# Shaping a minibinder against an HPt domain

A single tryptophan sits among the helices of our target, an HPt domain-containing protein, with arginines close by. The site around it mixes hydrophobic side chains with polar and charged ones. We will follow variants of a 65-residue helical minibinder across that surface. All structures and binding effects here were computed, and none has been tested at the bench.

The target: MSEYDECTDALVDRTVLTGLQAELGGDHVIIATFVRNYVELLPWRVHRLHRALEKLDIEDAMDAVLSLKTSSHMVGAKCMNRLATELEISIRLLPNGDHLHELAAQVQEIDHFMSGTIQELETSVQ

The starting binder: DEEIKKELRILFVKLMAYAKELGDDKELDRLLVFIQEAINAGDIKKAKKELVKAAKEYLERKAQQ

Folding the sequences together gives this model.
């Protein structure tokens, strides 16, 4: 289980979406579409990350984790954003084999929090 | 400039909301990453012009598919 504060209690910081909605002139329709599309893309972004790490394609792994990190930040998915940030750091520090098992555990943690993140986001736009 | 950062956040949201095809779209994902990096970097005025142009071209191509 993750030890990060961003992954305890709530997985989503709802003030992020409230702030974006205000910046968009109160347009709740575009915010709901934005959130729905994040939710639909999240499994694909995580799957891309799995494939890149299985193939040891470090460039594609970095692209995948940055996509996960940035989209999670913008939607307010604070747990997913923190986990992606930590994985980004691990990928950048990847010595010959020393962190390989830590990467698998970190990706499993991302998998673990994905459904809860989706549920909280879907609730926020109902 | 905080106004430019706000404009880039709006651009991010609009790209995500208006994407025609979801899933395996690496071009969309790279553009979104560049937008967020520009927000954080502090040299955002030049980056905004390039990103607005790139986003418009991306959306025009997707609308033609």

Each round mutated the best design so far and was judged against it. Mutated residues always belong to the binder.

## The first helix and the hydrophobic patch

Round 1 made K14I, in the binder's first helix, where the lysine only grazed the target's L24 and I30. According to the model, this probably lowered affinity sharply. The variant could not be placed reliably on the target, and the lysine's faint contacts do not explain so large an effect.

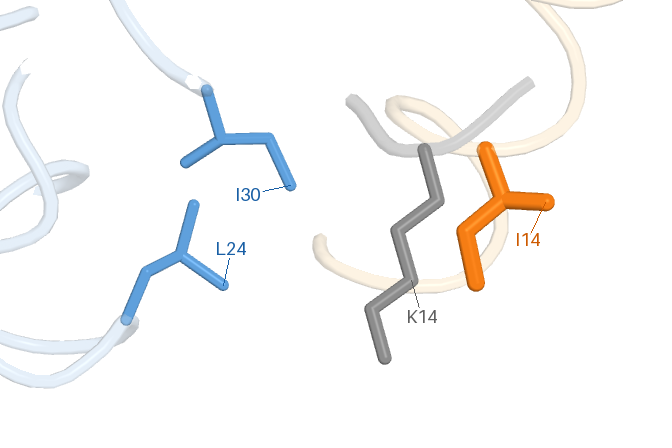
K14I beside target L24 and I30, with the old side chain in gray, the new one in orange and target residues in blue. Throughout, dashed lines are the polar contacts of just the one model drawn; the discussion ignores those that don't recur across predictions.

For round 2, consider M16A with D25P. M16 lay against target F34, N37, Y38 and L41, while D25, in the second helix, had no lasting partner. Relative to the start, predicted affinity was greatly lowered. A16 retained only F34, P25 reached the target's tryptophan, W44, and the backbone at binder positions 16 and 17 lost its hydrogen bonds to target N37. Those losses may have outweighed the new packing.

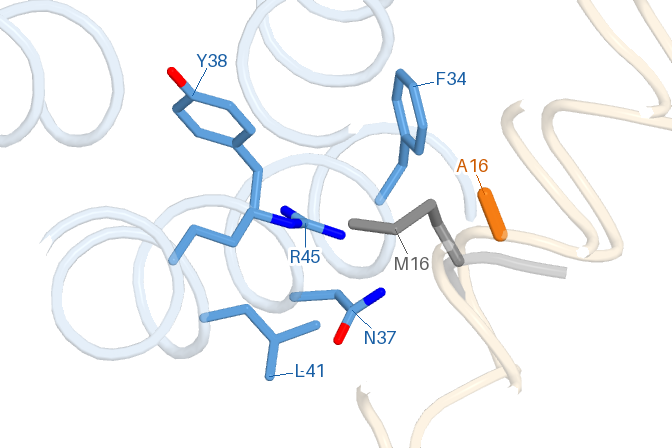
M16A with target F34, N37, Y38, L41 and R45.

Round 3 paired D25P with F12Q, replacing a ring that rested on target F34, S71 and M74. Following these mutations, the modelled complex showed essentially unchanged binding, so neither was kept. Q12 held only M74, P25 again met target W44, and binder K20 formed a salt bridge with target E40. Gains and losses plausibly cancelled.

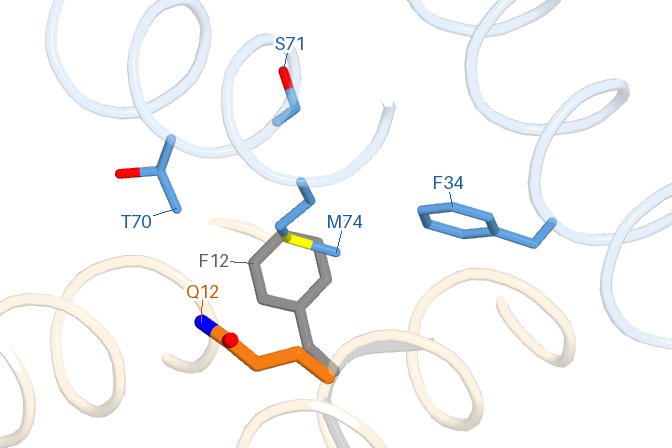
F12Q with target F34, T70, S71 and M74.

## The charged edges of the site

Round 4 made R9A. This first-helix arginine formed a salt bridge with target E23 and lay along L20 and M74. Per the model, the mutation probably cut affinity severely, and no dependable bound structure emerged. Alanine offers neither the charge nor the reach of arginine, and the starting design apparently relied on at least one of them.

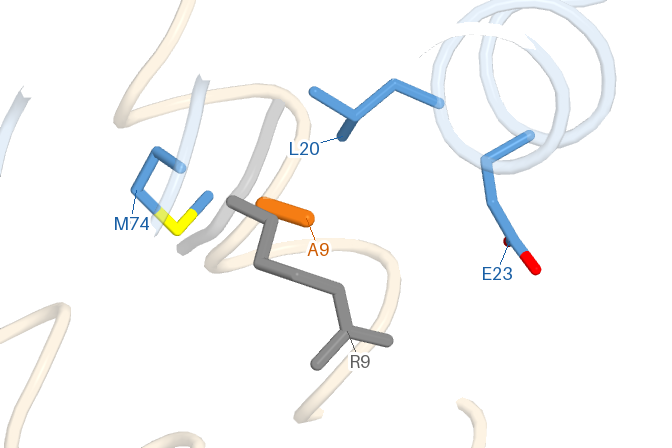
R9A with target L20, E23 and M74.

In round 5, take K6H, F12W, K26H and V33T together. On the target, K6 touched E23, F12 touched F34, S71 and M74, and V33 touched L66. K26 paired with target D60 while sitting near the like-charged R48. Against the start, computed affinity fell steeply. The binder's placement was uncertain, so although a bulkier ring at 12 or a lost salt bridge could have contributed, we cannot assign blame.

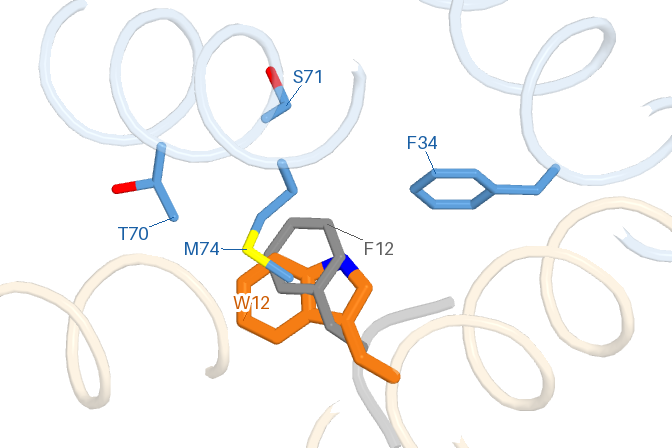
F12W with target F34, T70, S71 and M74.

Round 6 made R9Y, again replacing the arginine that met target L20, E23 and M74. After this change, predicted binding was badly impaired, with no trustworthy arrangement of the complex. In the starting sequence, a large neutral side chain seemed unable to stand in for the charged one.

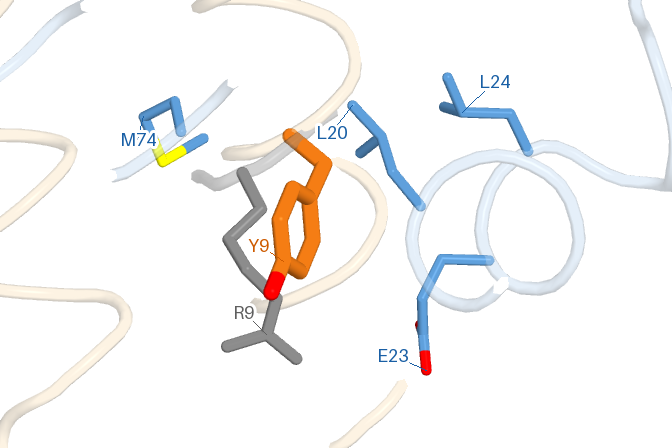
R9Y with target L20, E23, L24 and M74.

Round 7 combined K6Y and K26W, replacing the lysine against target E23 and the lysine by target R48 and D60. The model indicated a probable large drop in affinity and gave no clear position for either ring. Removing positive charges near acidic residues may have been too costly for this interface. The start remained the best design so far.

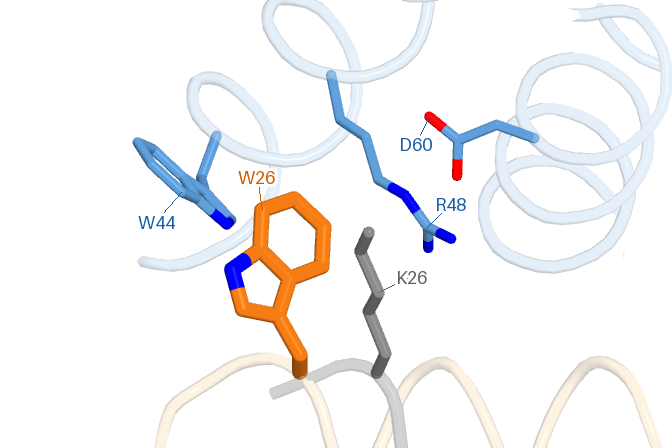
K26W with target W44, R48 and D60.

## The target helix from F34 to W44

For round 8, consider F12Q, M16A, Y18R and D25P. F12 and M16 covered target F34 and its neighbours, Y18 leaned on target I30, and D25 had no regular contact. Relative to the start, predicted affinity was raised, and all four mutations were carried forward.

Q12 touched target M74, and A16 sat on F34 while keeping its backbone hydrogen bond to N37. R18 only brushed N37, binder A19 settled against it, and P25 lay on target L41 and W44. Smaller side chains may have let the first helix seat differently, while proline gave the tryptophan a nonpolar partner. Notice that three of these mutations had already appeared in pairs without benefit. Y18R was the newcomer, but it was never tried alone, so the credit belongs to the combination.

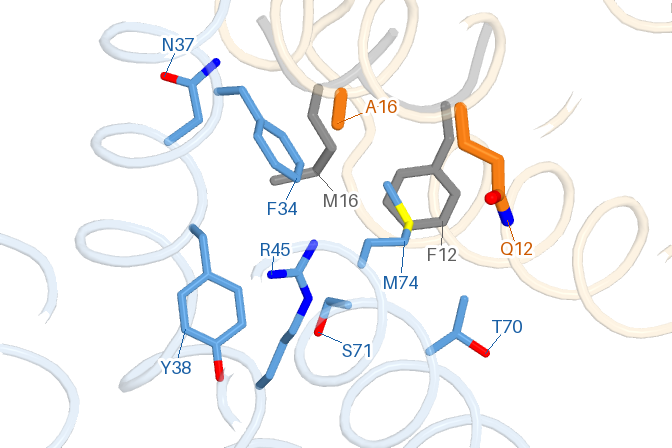
M16A and F12Q with target residues including F34, N37, Y38 and M74.

Round 9 made A17T and K20Q. A17 nestled against target T33 and F34, its backbone bonded to N37, and K20 paired with target E40. Following the mutations, the complex showed weaker computed binding, and they were dropped. T17 kept the alanine's contacts, Q20 hydrogen-bonded to E40 and touched N37, and binder A19 left N37. Trading a salt bridge for a neutral hydrogen bond may have cost something, as may threonine's poorer fit to a helix.

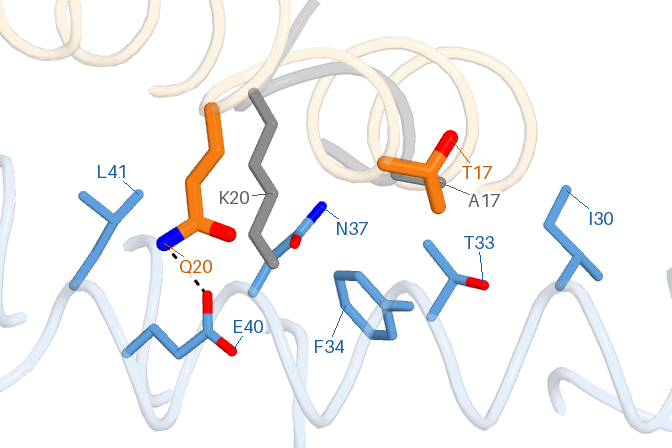
A17T and K20Q with target residues including T33, F34, N37 and E40.

## The second helix and the loop beyond

Round 10 made D29Q and V33F. D29 formed a salt bridge with target R45 and touched S67, while V33 rested on target L66 and T70. Per the model, the pair probably lowered affinity. Q29 hydrogen-bonded to S67 but gave up R45, and F33, for all its size, scarcely met L66 and T70. The likely lesson is that charge pairing, compact packing or both suit this stretch.

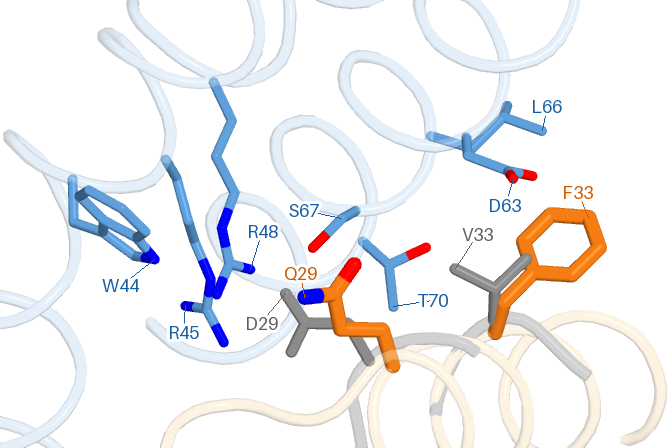
D29Q and V33F with target residues including R45, L66, S67 and T70.

In round 11, look at G42E, at a loop position with no persistent target contact. Compared with the best design so far, predicted affinity rose, and the mutation was kept. E42 made no lasting contact either, although binder V13 regained target L24. The contacts do not really explain this gain, which might reflect a change in loop flexibility or overall charge.

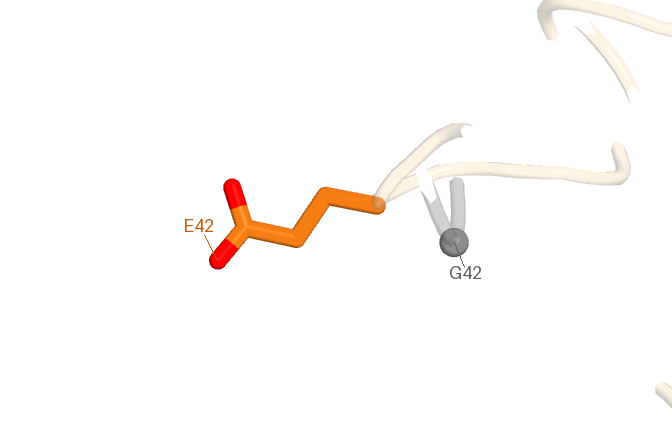
G42E in the binder's loop, with no target residue near enough to draw.

## The surface around target L24, I30 and F34

Round 12 introduced K6N, V13S, A17N and D29S. On the target, K6 touched E23, V13 sat among L20, L24 and F34, A17 met T33, F34 and N37, and D29 engaged R45 and S67. With these mutations, modelled binding was severely impaired, and no reliable complex was obtained. Polar groups facing a hydrophobic patch, together with the loss of the charge opposite R45, are plausible causes that we cannot separate.

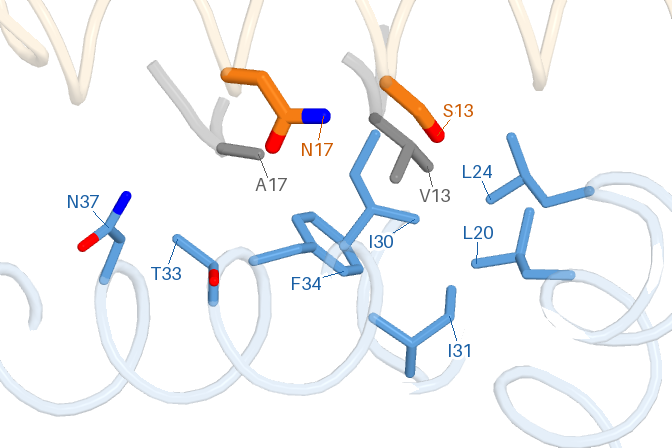
V13S and A17N, with the variant laid onto the earlier design's pose, beside target residues including L20, L24, T33, F34 and N37.

Round 13 made K14L and L51A. K14 by now rested on target I30, while L51, in the third helix, had no consistent target partner. According to the model, the pair probably boosted affinity, and both were carried forward. L14 stayed on I30, A51 remained off the interface, and binder V13 lost target L24. Leucine is a natural hydrophobic partner for I30, but L51A may have acted through the binder's own fold. The isoleucine of round 1 sat in a different sequence, so the two results are not directly comparable.

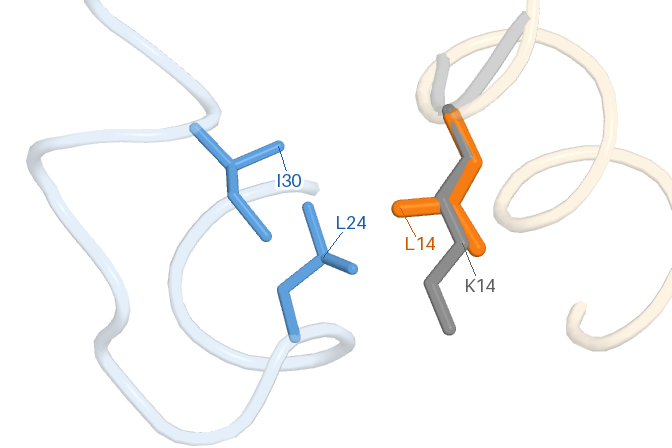
K14L with target L24 and I30.

For round 14, consider R9Y, L14V, A17F and K26W. On the target, R9 paired with E23, L14 touched I30, A17 met T33, F34 and N37, and K26 lay against W44 and R48. Relative to the best design so far, predicted affinity was neither clearly raised nor lowered, and the set was not adopted.

Y9 lay on target L20 and M74 and hydrogen-bonded to the M74 backbone. V14 let go of I30, F17 took up I30 in place of F34, and W26 spread across target L41, W44, R45 and R48. This aromatic packing may have offset the lost contacts. R9Y had been very damaging alone in the start, so its cost appears to depend on the surrounding sequence.

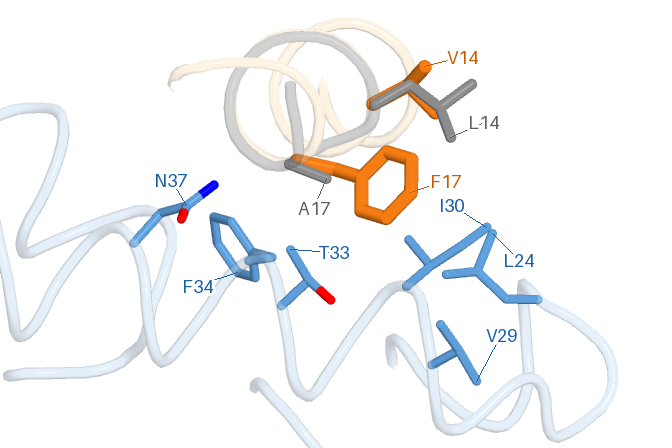
A17F and L14V with target residues including L24, I30, T33, F34 and N37.

## Packing along both binder helices

Round 15 made P25I, where the proline lay on target L41 and W44. Following the mutation, the complex showed about the same computed binding, so proline stayed. I25 touched the same residues, which suggests that nonpolar surface matters more here than proline's particular ring.

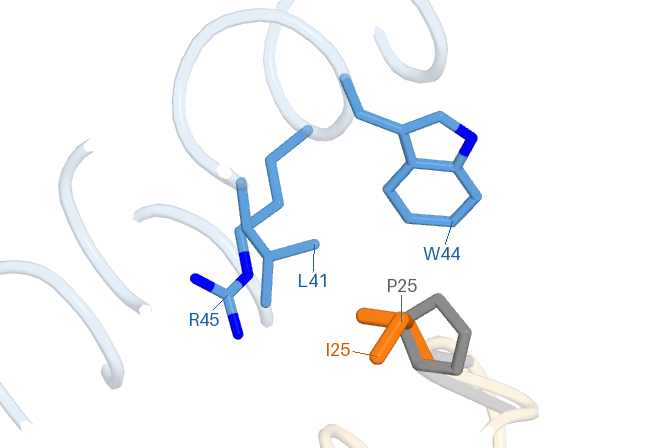
P25I with target L41, W44 and R45.

Round 16 combined A16I, A17Y, A19Q and V33Y. The three alanines lined the target helix at T33, F34 and N37, and V33 sat on target L66 and T70. Per the model, these mutations probably reduced affinity. On the target, I16 added M74, Y17 exchanged F34 for I30, and Q19 reached L41 and hydrogen-bonded to the N37 backbone. However, Y33 lost target T70 and binder P25 lost L41. Extra bulk may have disturbed the seating of the second helix despite the new contacts.

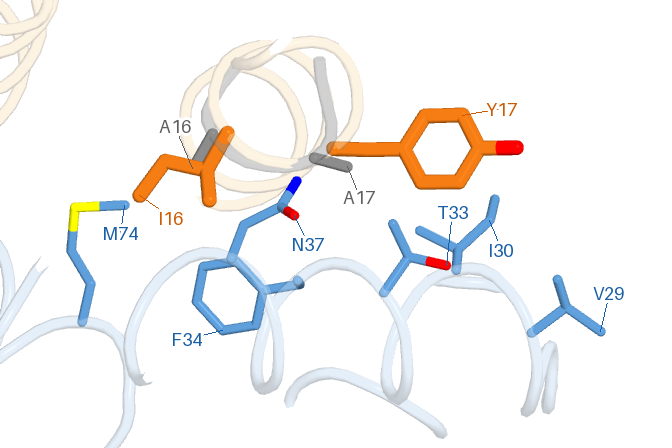
A17Y and A16I with target residues including I30, T33, F34, N37 and M74.

In round 17, take V33I alone, at that same valine on target L66 and T70. Against the best design so far, expected affinity was essentially level, and valine was retained. I33 kept both partners, so there seems to be room for one more carbon but little reward for it.

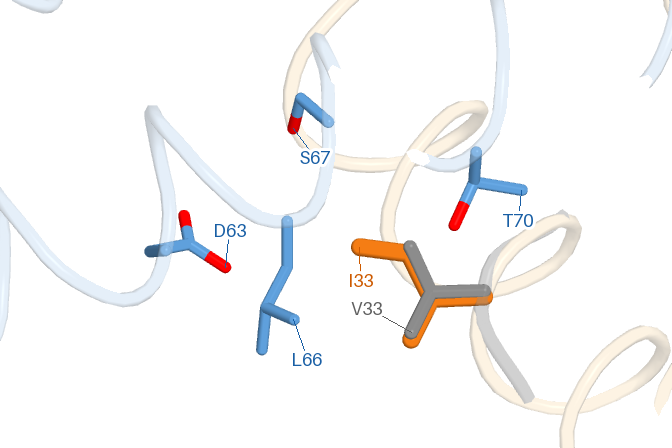
V33I with target D63, L66, S67 and T70.

Round 18 made A17L and Q36F. A17 met target T33, F34 and N37, and Q36, in the second helix, touched target T70. After these mutations, predicted binding was impaired, and neither was kept. L17 added target I30 and F36 added H73, but binder L14 lost I30 and A19 lost N37. The larger residue at 17 may simply have displaced its neighbours, though Q36F could share the responsibility.

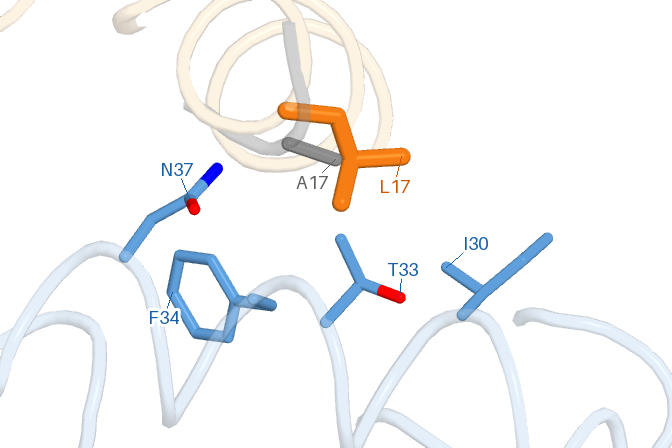
A17L with target I30, T33, F34 and N37.

## The interface as a whole

The best design overall came from round 13. It carried F12Q, K14L, M16A, Y18R, D25P, G42E and L51A, and it was predicted to bind far better than the start, with a confidently modelled interface.

Its sequence: DEEIKKELRILQVLLAARAKELGDPKELDRLLVFIQEAINAEDIKKAKKEAVKAAKEYLERKAQQ

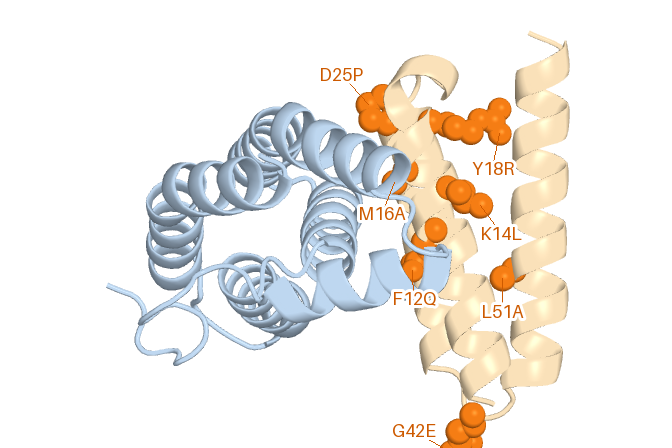
The whole final complex, with the target in pale blue, the binder in pale orange and side chains that differ from the start as orange spheres.

So what does this target want? Along the binder's first helix, the predictions favor hydrophobic side chains at 10, 13 and 14, facing target L20, L24, I30 and F34. They favor small residues at 16, 17 and 19, where the helix lies against target T33, F34 and N37 and its backbone hydrogen-bonds to N37. Positive charges at 9 and 20 flank this patch and pair with target E23 and E40, while glutamine at 12 suffices against M74.

Along the second helix, they favor a nonpolar residue at 25 for target L41 and W44, aspartate at 29 for R45, and valine or isoleucine at 33 for L66 and T70. Binder R30 pairs with target D63, though it was never varied. Away from the interface, glutamate is preferred to glycine at 42.

The predictions argue against making the hydrophobic face polar, removing salt bridges without compensation, and crowding positions 17 and 33 with large side chains. Most of that evidence came from grouped mutations, so these preferences are safest applied together.